The target is a protein from Lactobacillaceae that contains a ribosomal protein eL8/eL30/eS12/Gadd45 domain, and the binder is a nanobody (VHH) of 121 residues.

Target sequence: MTPEQQLLNLLGLAQRAGQLVTGEPMVLAAIKAGNIRFLWVANDMGASSKKKLTDKASFYHVPVSTAFNVAELSQATGRQRSALGVSNAGFAKKMQTLLDKMK

Starting nanobody sequence: EVQLVESGGGLVQPGGSLTLSCAASGFPVSSRQMAWYRQAPGKKRELVAGIARNGLTAYADSVKGRFTISRDNAKNSVYLQMNSLRAEDTAVYYCAAQDPYNDDAGNFKYWGQGTLVTVSS

Co-folded model of the target and the binder:
Amino acid sequence: MTPEQQLLNLLGLAQRAGQLVTGEPMVLAAIKAGNIRFLWVANDMGASSKKKLTDKASFYHVPVSTAFNVAELSQATGRQRSALGVSNAGFAKKMQTLLDKMK
Amino acid sequence: EVQLVESGGGLVQPGGSLTLSCAASGFPVSSRQMAWYRQAPGKKRELVAGIARNGLTAYADSVKGRFTISRDNAKNSVYLQMNSLRAEDTAVYYCAAQDPYNDDAGNFKYWGQGTLVTVSS
């Protein structure tokens, strides 16, 4: 199983475990609150929203990945979404490890 | 048939406190993100506080430290405790539930009718 497929499966697990924060206003607020351990931003997300989320995450030292598009993130989690804040450190650590293997 | 019914709004003095309640029906409040929004006359509706499915909370900068969102799964309700109220907190407050199918565009499909909070200056 490729690291990409393992990441998508892990996103599905995080969704079922209730460990994803979604919706731009809530994600931005959660980043500021220190509740987001890893941020997924769809690579085909609108430029203004992508910049806002990415800049906020950078300021608060939250790792960000744009490895997947909206369709991929939505299929992995079963709901249409373009930005996913991972609120659990264990899931976030595994995601970072898998991303490192893709490079 | 999702319904959200807010209550607890009213007139309060600056520095006062108020508790808003949101009774939900048609879904468990723990099954999706819930939020309080507010809209002052002539302004856009803005996020005040949100609670994630796992219970983590987040707040707008303007209310941080003064407001507390909470959830009671047994009563299927969400609350907003508002302390140290200021004139700029005057608004209609709305309870909102996230769309179960599309949560990207802030497209909260389900909204209460709103409850008015007036903080006298």
């Amino acid at each position: 199983m490729t690291p990409e497929q393992q990441l998508l499966n892990l996103l599905g697990l995080a969704q079922r475990a209730g460990q994803l924060v979604t919706g731009e206003p809530m994600v931005l607020a959660a980043i500021k609150a220190g509740n987001i351990r890893f941020l997924w931003v769809a690579n085909d997300m609108g430029a203004s929203s992508k910049k806002k989320l990415t800049d906020k995450a950078s300021f608060y030292h939250v790792p960000v990945s744009t490895a997947f598009n909206v369709a991929e993130l939505s299929q992995a989690t079963g709901r249409q979404r373009s930005a996913l804040g991972v609120s659990n450190a264990g899931f976030a650590k595994k995601m970072q490890t898998l991303l490192d293997k893709m490079k | 048939e999702v319904q959200l019914v807010e209550s607890g709004g009213g007139l309060v003095q600056p520095g006062g406190s108020l508790t808003l309640s949101c009774a939900a029906s048609g879904f468990p409040v723990s099954s999706r993100q819930m939020a309080w929004y507010r809209q002052a006359p002539g302004k856009k509706r803005e996020l005040v506080a949100g609670i994630a499915r796992n219970g983590l909370t987040a707040y707008a900068d303007s209310v941080k430290g003064r407001f507390t969102i909470s959830r009671d799964n047994a009563k299927n309700s969400v609350y907003l405790q508002m302390n140290s109220l200021r004139a700029e907190d005057t608004a209609v407050y709305y309870c909102a539930a996230q769309d179960p199918y599309n949560d990207d565009a802030g497209n909260f499909k389900y909204w209460g009718q709103g409850t008015l909070v007036t903080v006298s200056s």

The site comprises target Q15 and the loop from G18 to G23, a helical face from P25 to A33, N35, the stretch from G78 to A83, and S87. Residues are numbered sequentially along each chain, without an antibody numbering scheme. All structures and effects on binding are computed rather than measured. Each variant is made from, and compared with, the best design so far, called the template.

The first mutation, P100E, lies in CDR3, where the proline forms a backbone hydrogen bond with target R79. Predicted binding is stronger, and this variant becomes the template. E100 keeps the backbone bond and adds a salt bridge to R79. The charge pairing probably accounts for the gain, which comes even though binder D103 loses its contacts with target T22, and binder A58 its contact with target A30.

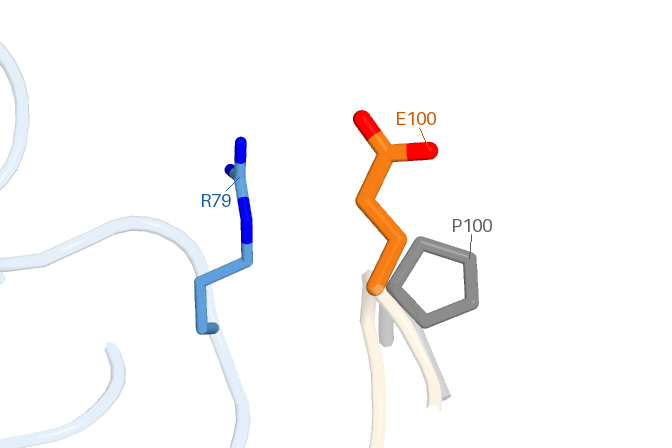
P100E beside target R79, with the old side chain in gray, the new one in orange and target residues in blue. In every panel, a dashed line is a polar contact in that particular model; the discussion ignores those that don't recur across predictions.

In CDR2, L56T replaces a leucine that rests against target N35. Predicted affinity falls, so leucine stays. The threonine touches both N35 and S87 of the target, and binder A58 regains target A30, while binder Q33 loses its packing against target V21. A short side chain that branches close to the backbone may fit this surface less well, although the contacts do not settle the cause.

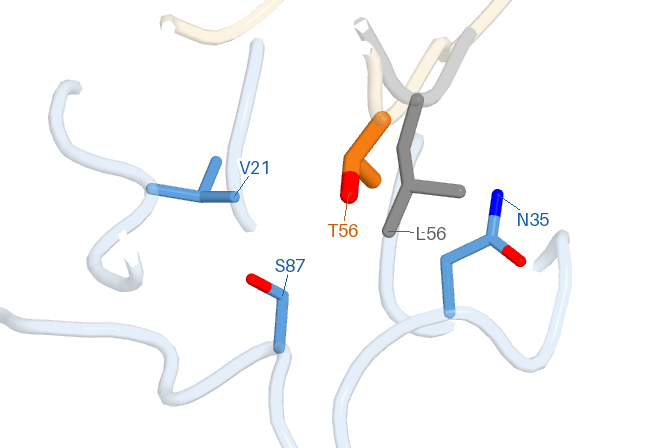
L56T with target V21, N35 and S87.

D103Y puts an aromatic ring in place of a CDR3 aspartate that, in the template, only grazes target G23, Q80 and R81. The variant is predicted to bind far more weakly. The tyrosine lies against target R79, but the backbone hydrogen bond between binder Y101 and target Q80 disappears, as does the contact of binder Q33 with target V21. Making room for the ring probably shifts the loop along the target.

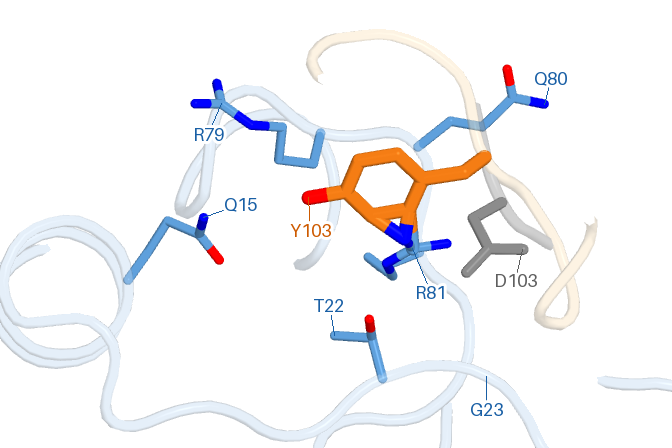
D103Y among target T22, G23, R79, Q80 and R81.

Further along CDR3, G106D adds an acidic side chain where glycine makes only slight contact with target G23 and P25. Predicted binding is reduced. The aspartate merely brushes P25, and binder Y101 again loses its backbone bond to target Q80. The loop may need the flexibility of glycine, or an unpaired carboxylate may be unfavorable near target E24.

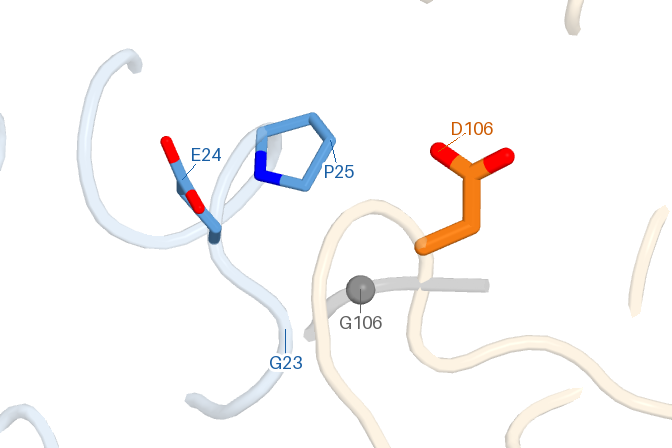
G106D next to target G23, E24 and P25.

N102F exchanges a CDR3 asparagine that lies against target Q80 for phenylalanine. Predicted binding is unchanged, and the mutation is not carried forward. The ring meets the same glutamine, with no contacts gained or lost elsewhere, which suggests that extra hydrophobic surface finds little to bury here.

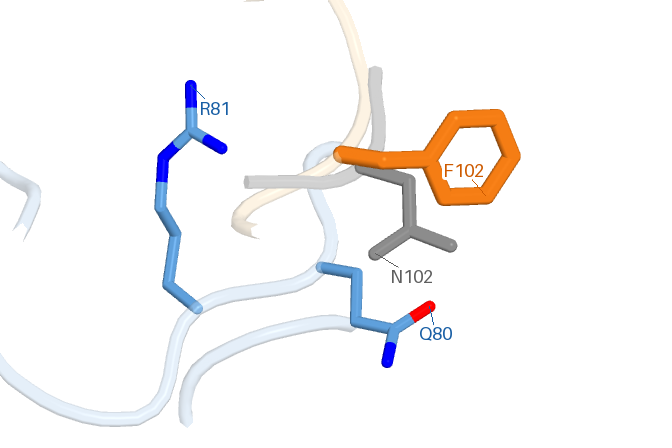
N102F with target Q80 and R81.

R53Y alters a CDR2 arginine that hydrogen-bonds to the backbone of target Q15 and sits against G18. This mutation is predicted to be damaging. Tyrosine gives up both contacts and bonds to target R81 instead, while binder D103 gains a hydrogen bond to the backbone of target G23. These additions apparently do not replace what the long, flexible arginine offers to the backbone at Q15.

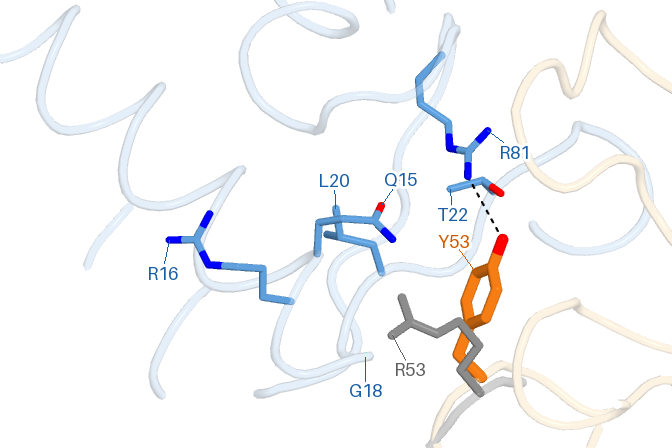
R53Y with target Q15, G18, T22 and R81.

The neighboring CDR2 residue, N54, hydrogen-bonds to target Q19 and S87 and also packs against Q19; N54Y replaces it with tyrosine. Predicted affinity falls sharply. The variant cannot be placed reliably on the target, so no new contacts can be described. A plausible explanation is that the compact amide bridges two polar partners in a space that a phenol ring cannot use.

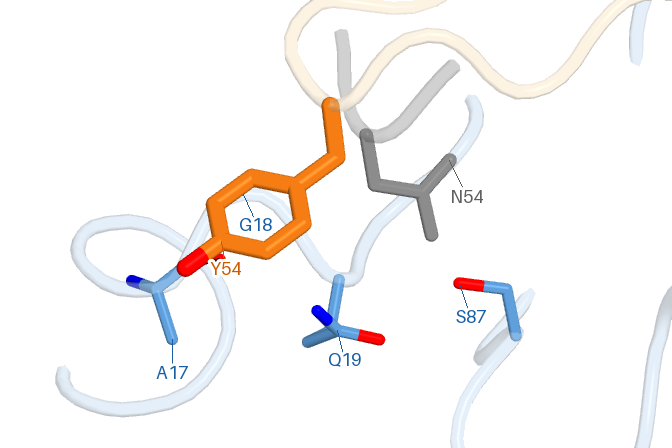
N54Y near target A17, G18, Q19 and S87.

G50N introduces a side chain at a CDR2 glycine that is only just in contact with target M26. Predicted binding is much weaker. Here too the modelled complex is uncertain. The absence of a side chain may leave room for M26 to approach the nanobody, or may matter to the nanobody's own packing, and asparagine could interfere with either.

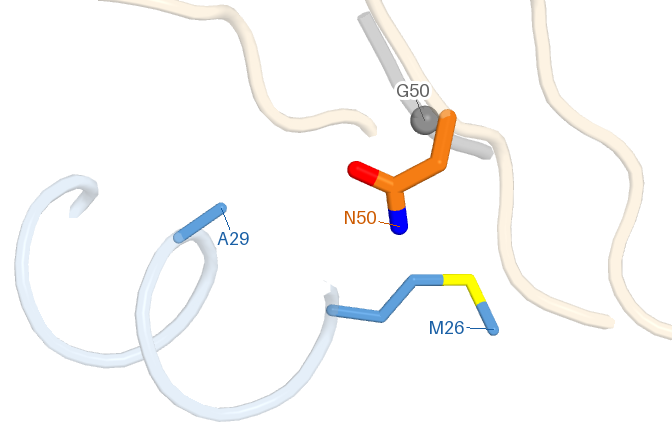
G50N with target M26 and A29.

L56R places arginine at the CDR2 position where leucine meets target N35. The mutation is predicted to be tolerated, without a gain, and the template keeps leucine. Arginine preserves the packing against N35. Taken with L56T, this suggests that the position benefits from a side chain with some aliphatic reach, and that a charged tip matters little.

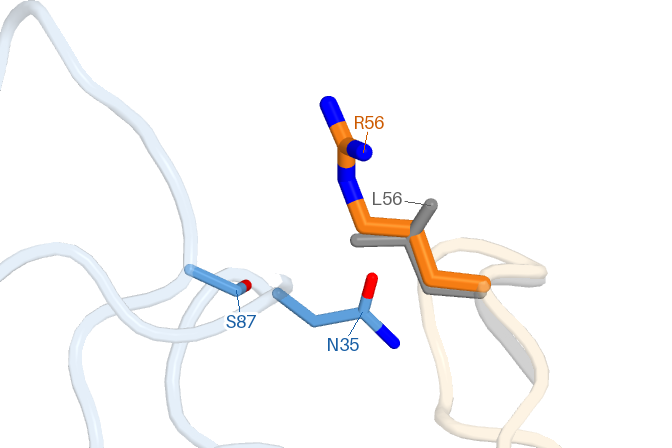
L56R beside target N35 and S87.

N54L substitutes a nonpolar residue of similar size for the CDR2 asparagine that bonds to target Q19 and S87. Predicted binding is greatly reduced, and no dependable arrangement of the complex emerges. Leucine has roughly the shape of asparagine but cannot form side-chain hydrogen bonds. Loss of the amide's bonding pattern is therefore a likelier common explanation for N54L and N54Y than bulk alone.

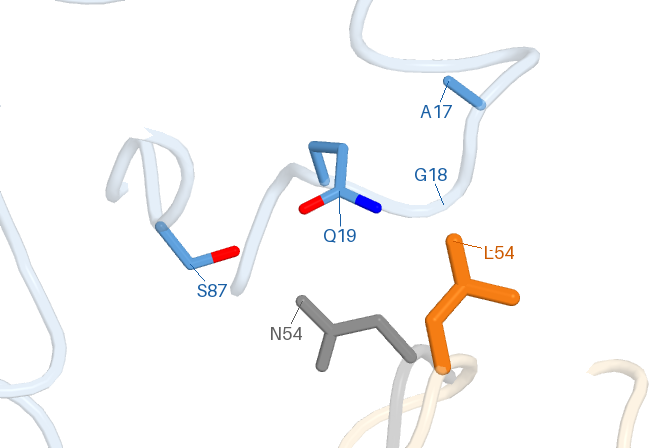
N54L laid onto the template's pose, with target A17, G18, Q19 and S87.

In CDR3, N102Q lengthens the asparagine that touches target Q80 by one methylene group. Predicted affinity stays about level, and the template is retained. Q102 makes a backbone hydrogen bond to target R81, while binder E100 loses its salt bridge to target R79 and binder Y101 its backbone bond to Q80. These changes may offset one another; with phenylalanine also tolerated, the side chain at 102 seems to contribute little.

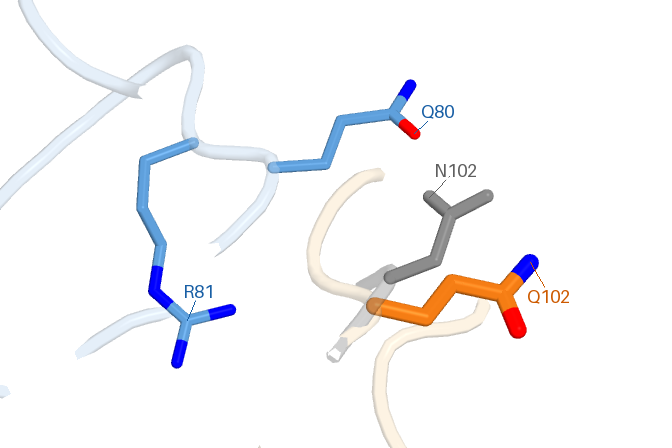
N102Q alongside target Q80 and R81.

Q98E converts an amide to an acid in CDR3, where the glutamine hydrogen-bonds to the backbone of target T22. Predicted affinity rises, and the variant, carrying Q98E+P100E, becomes the template. E98 hydrogen-bonds to T22 and forms a salt bridge with target R81, and binder Q33 gains a further hydrogen bond to T22. Glutamate probably suits the position because it adds a complementary charge with almost no change in shape. The salt bridge between binder E100 and target R79 is lost, however, so the charge pairs do not simply accumulate.

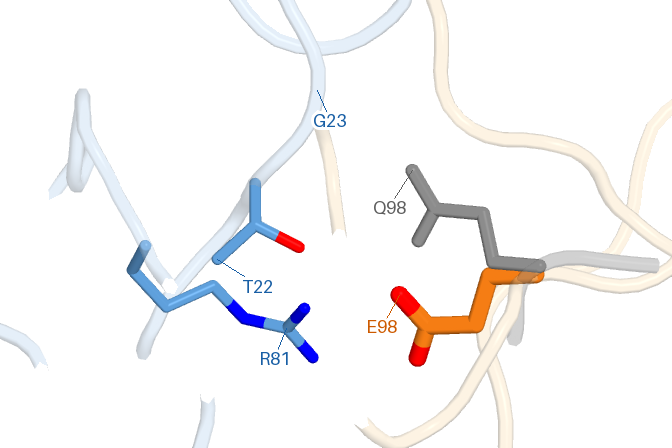
Q98E with target T22, G23 and R81.

On this template, R53T shortens the CDR2 arginine that still bonds to the backbone of target Q15 and lies against G18. The variant is predicted to bind much more weakly. Threonine makes only glancing contact with G18 and no bond to Q15, and binder Q33 loses its packing against target V21. As with tyrosine, the likely shortcoming is that the replacement cannot put a hydrogen-bond donor where arginine does.

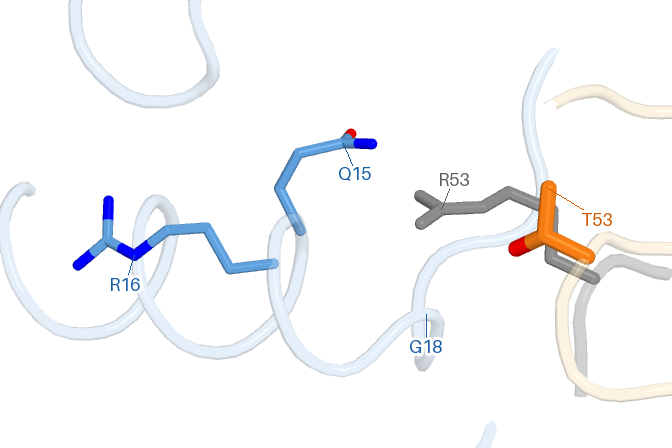
R53T near target Q15, R16 and G18.

Q33A trims a CDR1 glutamine that packs against target V21 and M26 and hydrogen-bonds to both the backbone and side chain of T22. The mutation is predicted to be severely damaging. The position of the nanobody on the target becomes too uncertain to assign contacts. A methyl group has neither the reach nor the polar atoms of glutamine, so the variant probably loses a central anchor between the target's loop and the adjoining helix.

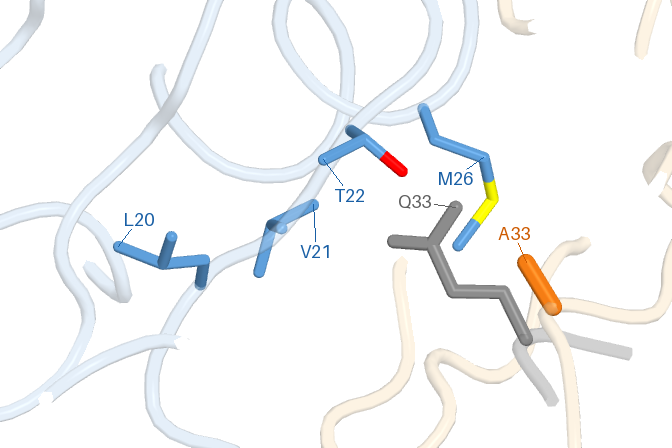
Q33A with target L20, V21, T22 and M26.

Y101P places proline in CDR3, where the tyrosine's backbone hydrogen-bonds to that of target Q80. Predicted binding is essentially unchanged, and tyrosine is kept. Proline, which lacks a backbone NH, packs against target R79 instead. Binder Q33 and E98 each lose a hydrogen bond to target T22, and Q33 also loses contact with target V21. The contacts do not readily explain the neutral result, although new packing or a stiffer loop might compensate.

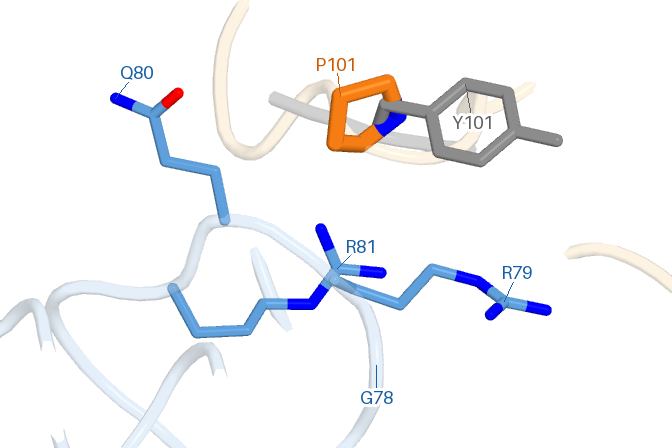
Y101P along target G78, R79, Q80 and R81.

D103T changes the CDR3 aspartate, which in the current template shares a backbone hydrogen bond with target Q80 and rests against R81. Predicted affinity holds steady, and the mutation is not adopted. Threonine has no persistent contact with the target. Binder Q33 loses its packing on target V21 and a hydrogen bond to T22, binder F108 parts from target M26, and binder A58 gains target A30. These losses do not account for the outcome, but comparison with D103Y suggests that modest size matters more here than negative charge.

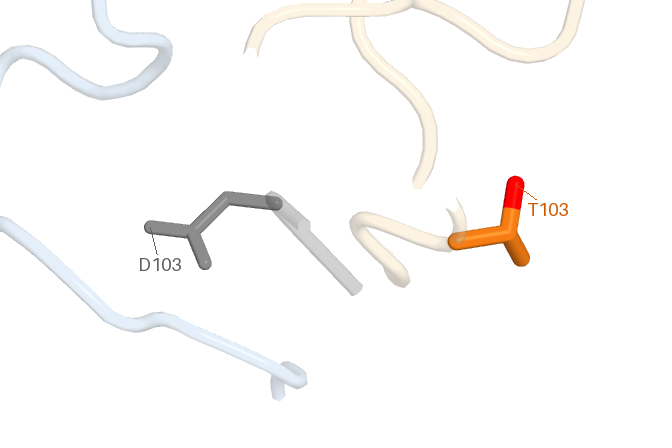
D103T, with the old binder laid onto the new pose and no target residue close enough to be drawn.

The best design overall is Q98E+P100E. It is predicted to bind far more tightly than the starting nanobody, and its interface is modelled with confidence.

Final nanobody sequence: EVQLVESGGGLVQPGGSLTLSCAASGFPVSSRQMAWYRQAPGKKRELVAGIARNGLTAYADSVKGRFTISRDNAKNSVYLQMNSLRAEDTAVYYCAAEDEYNDDAGNFKYWGQGTLVTVSS

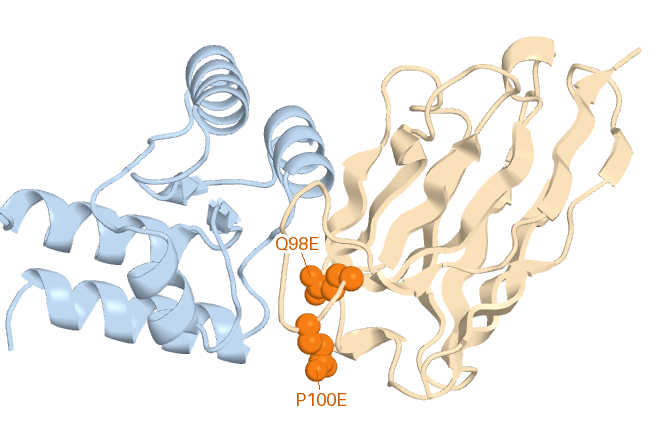
The whole final complex, with the target in pale blue, the binder in pale orange and the side chains of E98 and E100 as orange spheres.

Against this target, the predictions favor a binder anchored by specific polar side chains in CDR1 and CDR2. Binder Q33 supplies a long amide for target V21, T22 and M26, binder R53 a far-reaching donor for the backbone of target Q15, and binder N54 a compact amide between target Q19 and S87. Every replacement tried at these positions weakens predicted binding. In CDR3, the predictions favor glutamates at 98 and 100, facing the target's basic loop. In the final model, E98 pairs with target R81, while E100 holds target R79 through a backbone bond.

Around these anchors, binder position 56 accepts leucine or arginine against target N35, and positions 101 and 102 tolerate the substitutions tried without benefit. Framework residues L47 and D61 contact target P25 and K32, respectively, but their importance is untested. The predictions argue against a short, branched residue at 56, a bulky ring at 103, and the side chains tried in place of glycine at 50 and 106. Added negative charge appears useful where a target arginine is within reach, and is unfavorable at 106, where it finds no partner.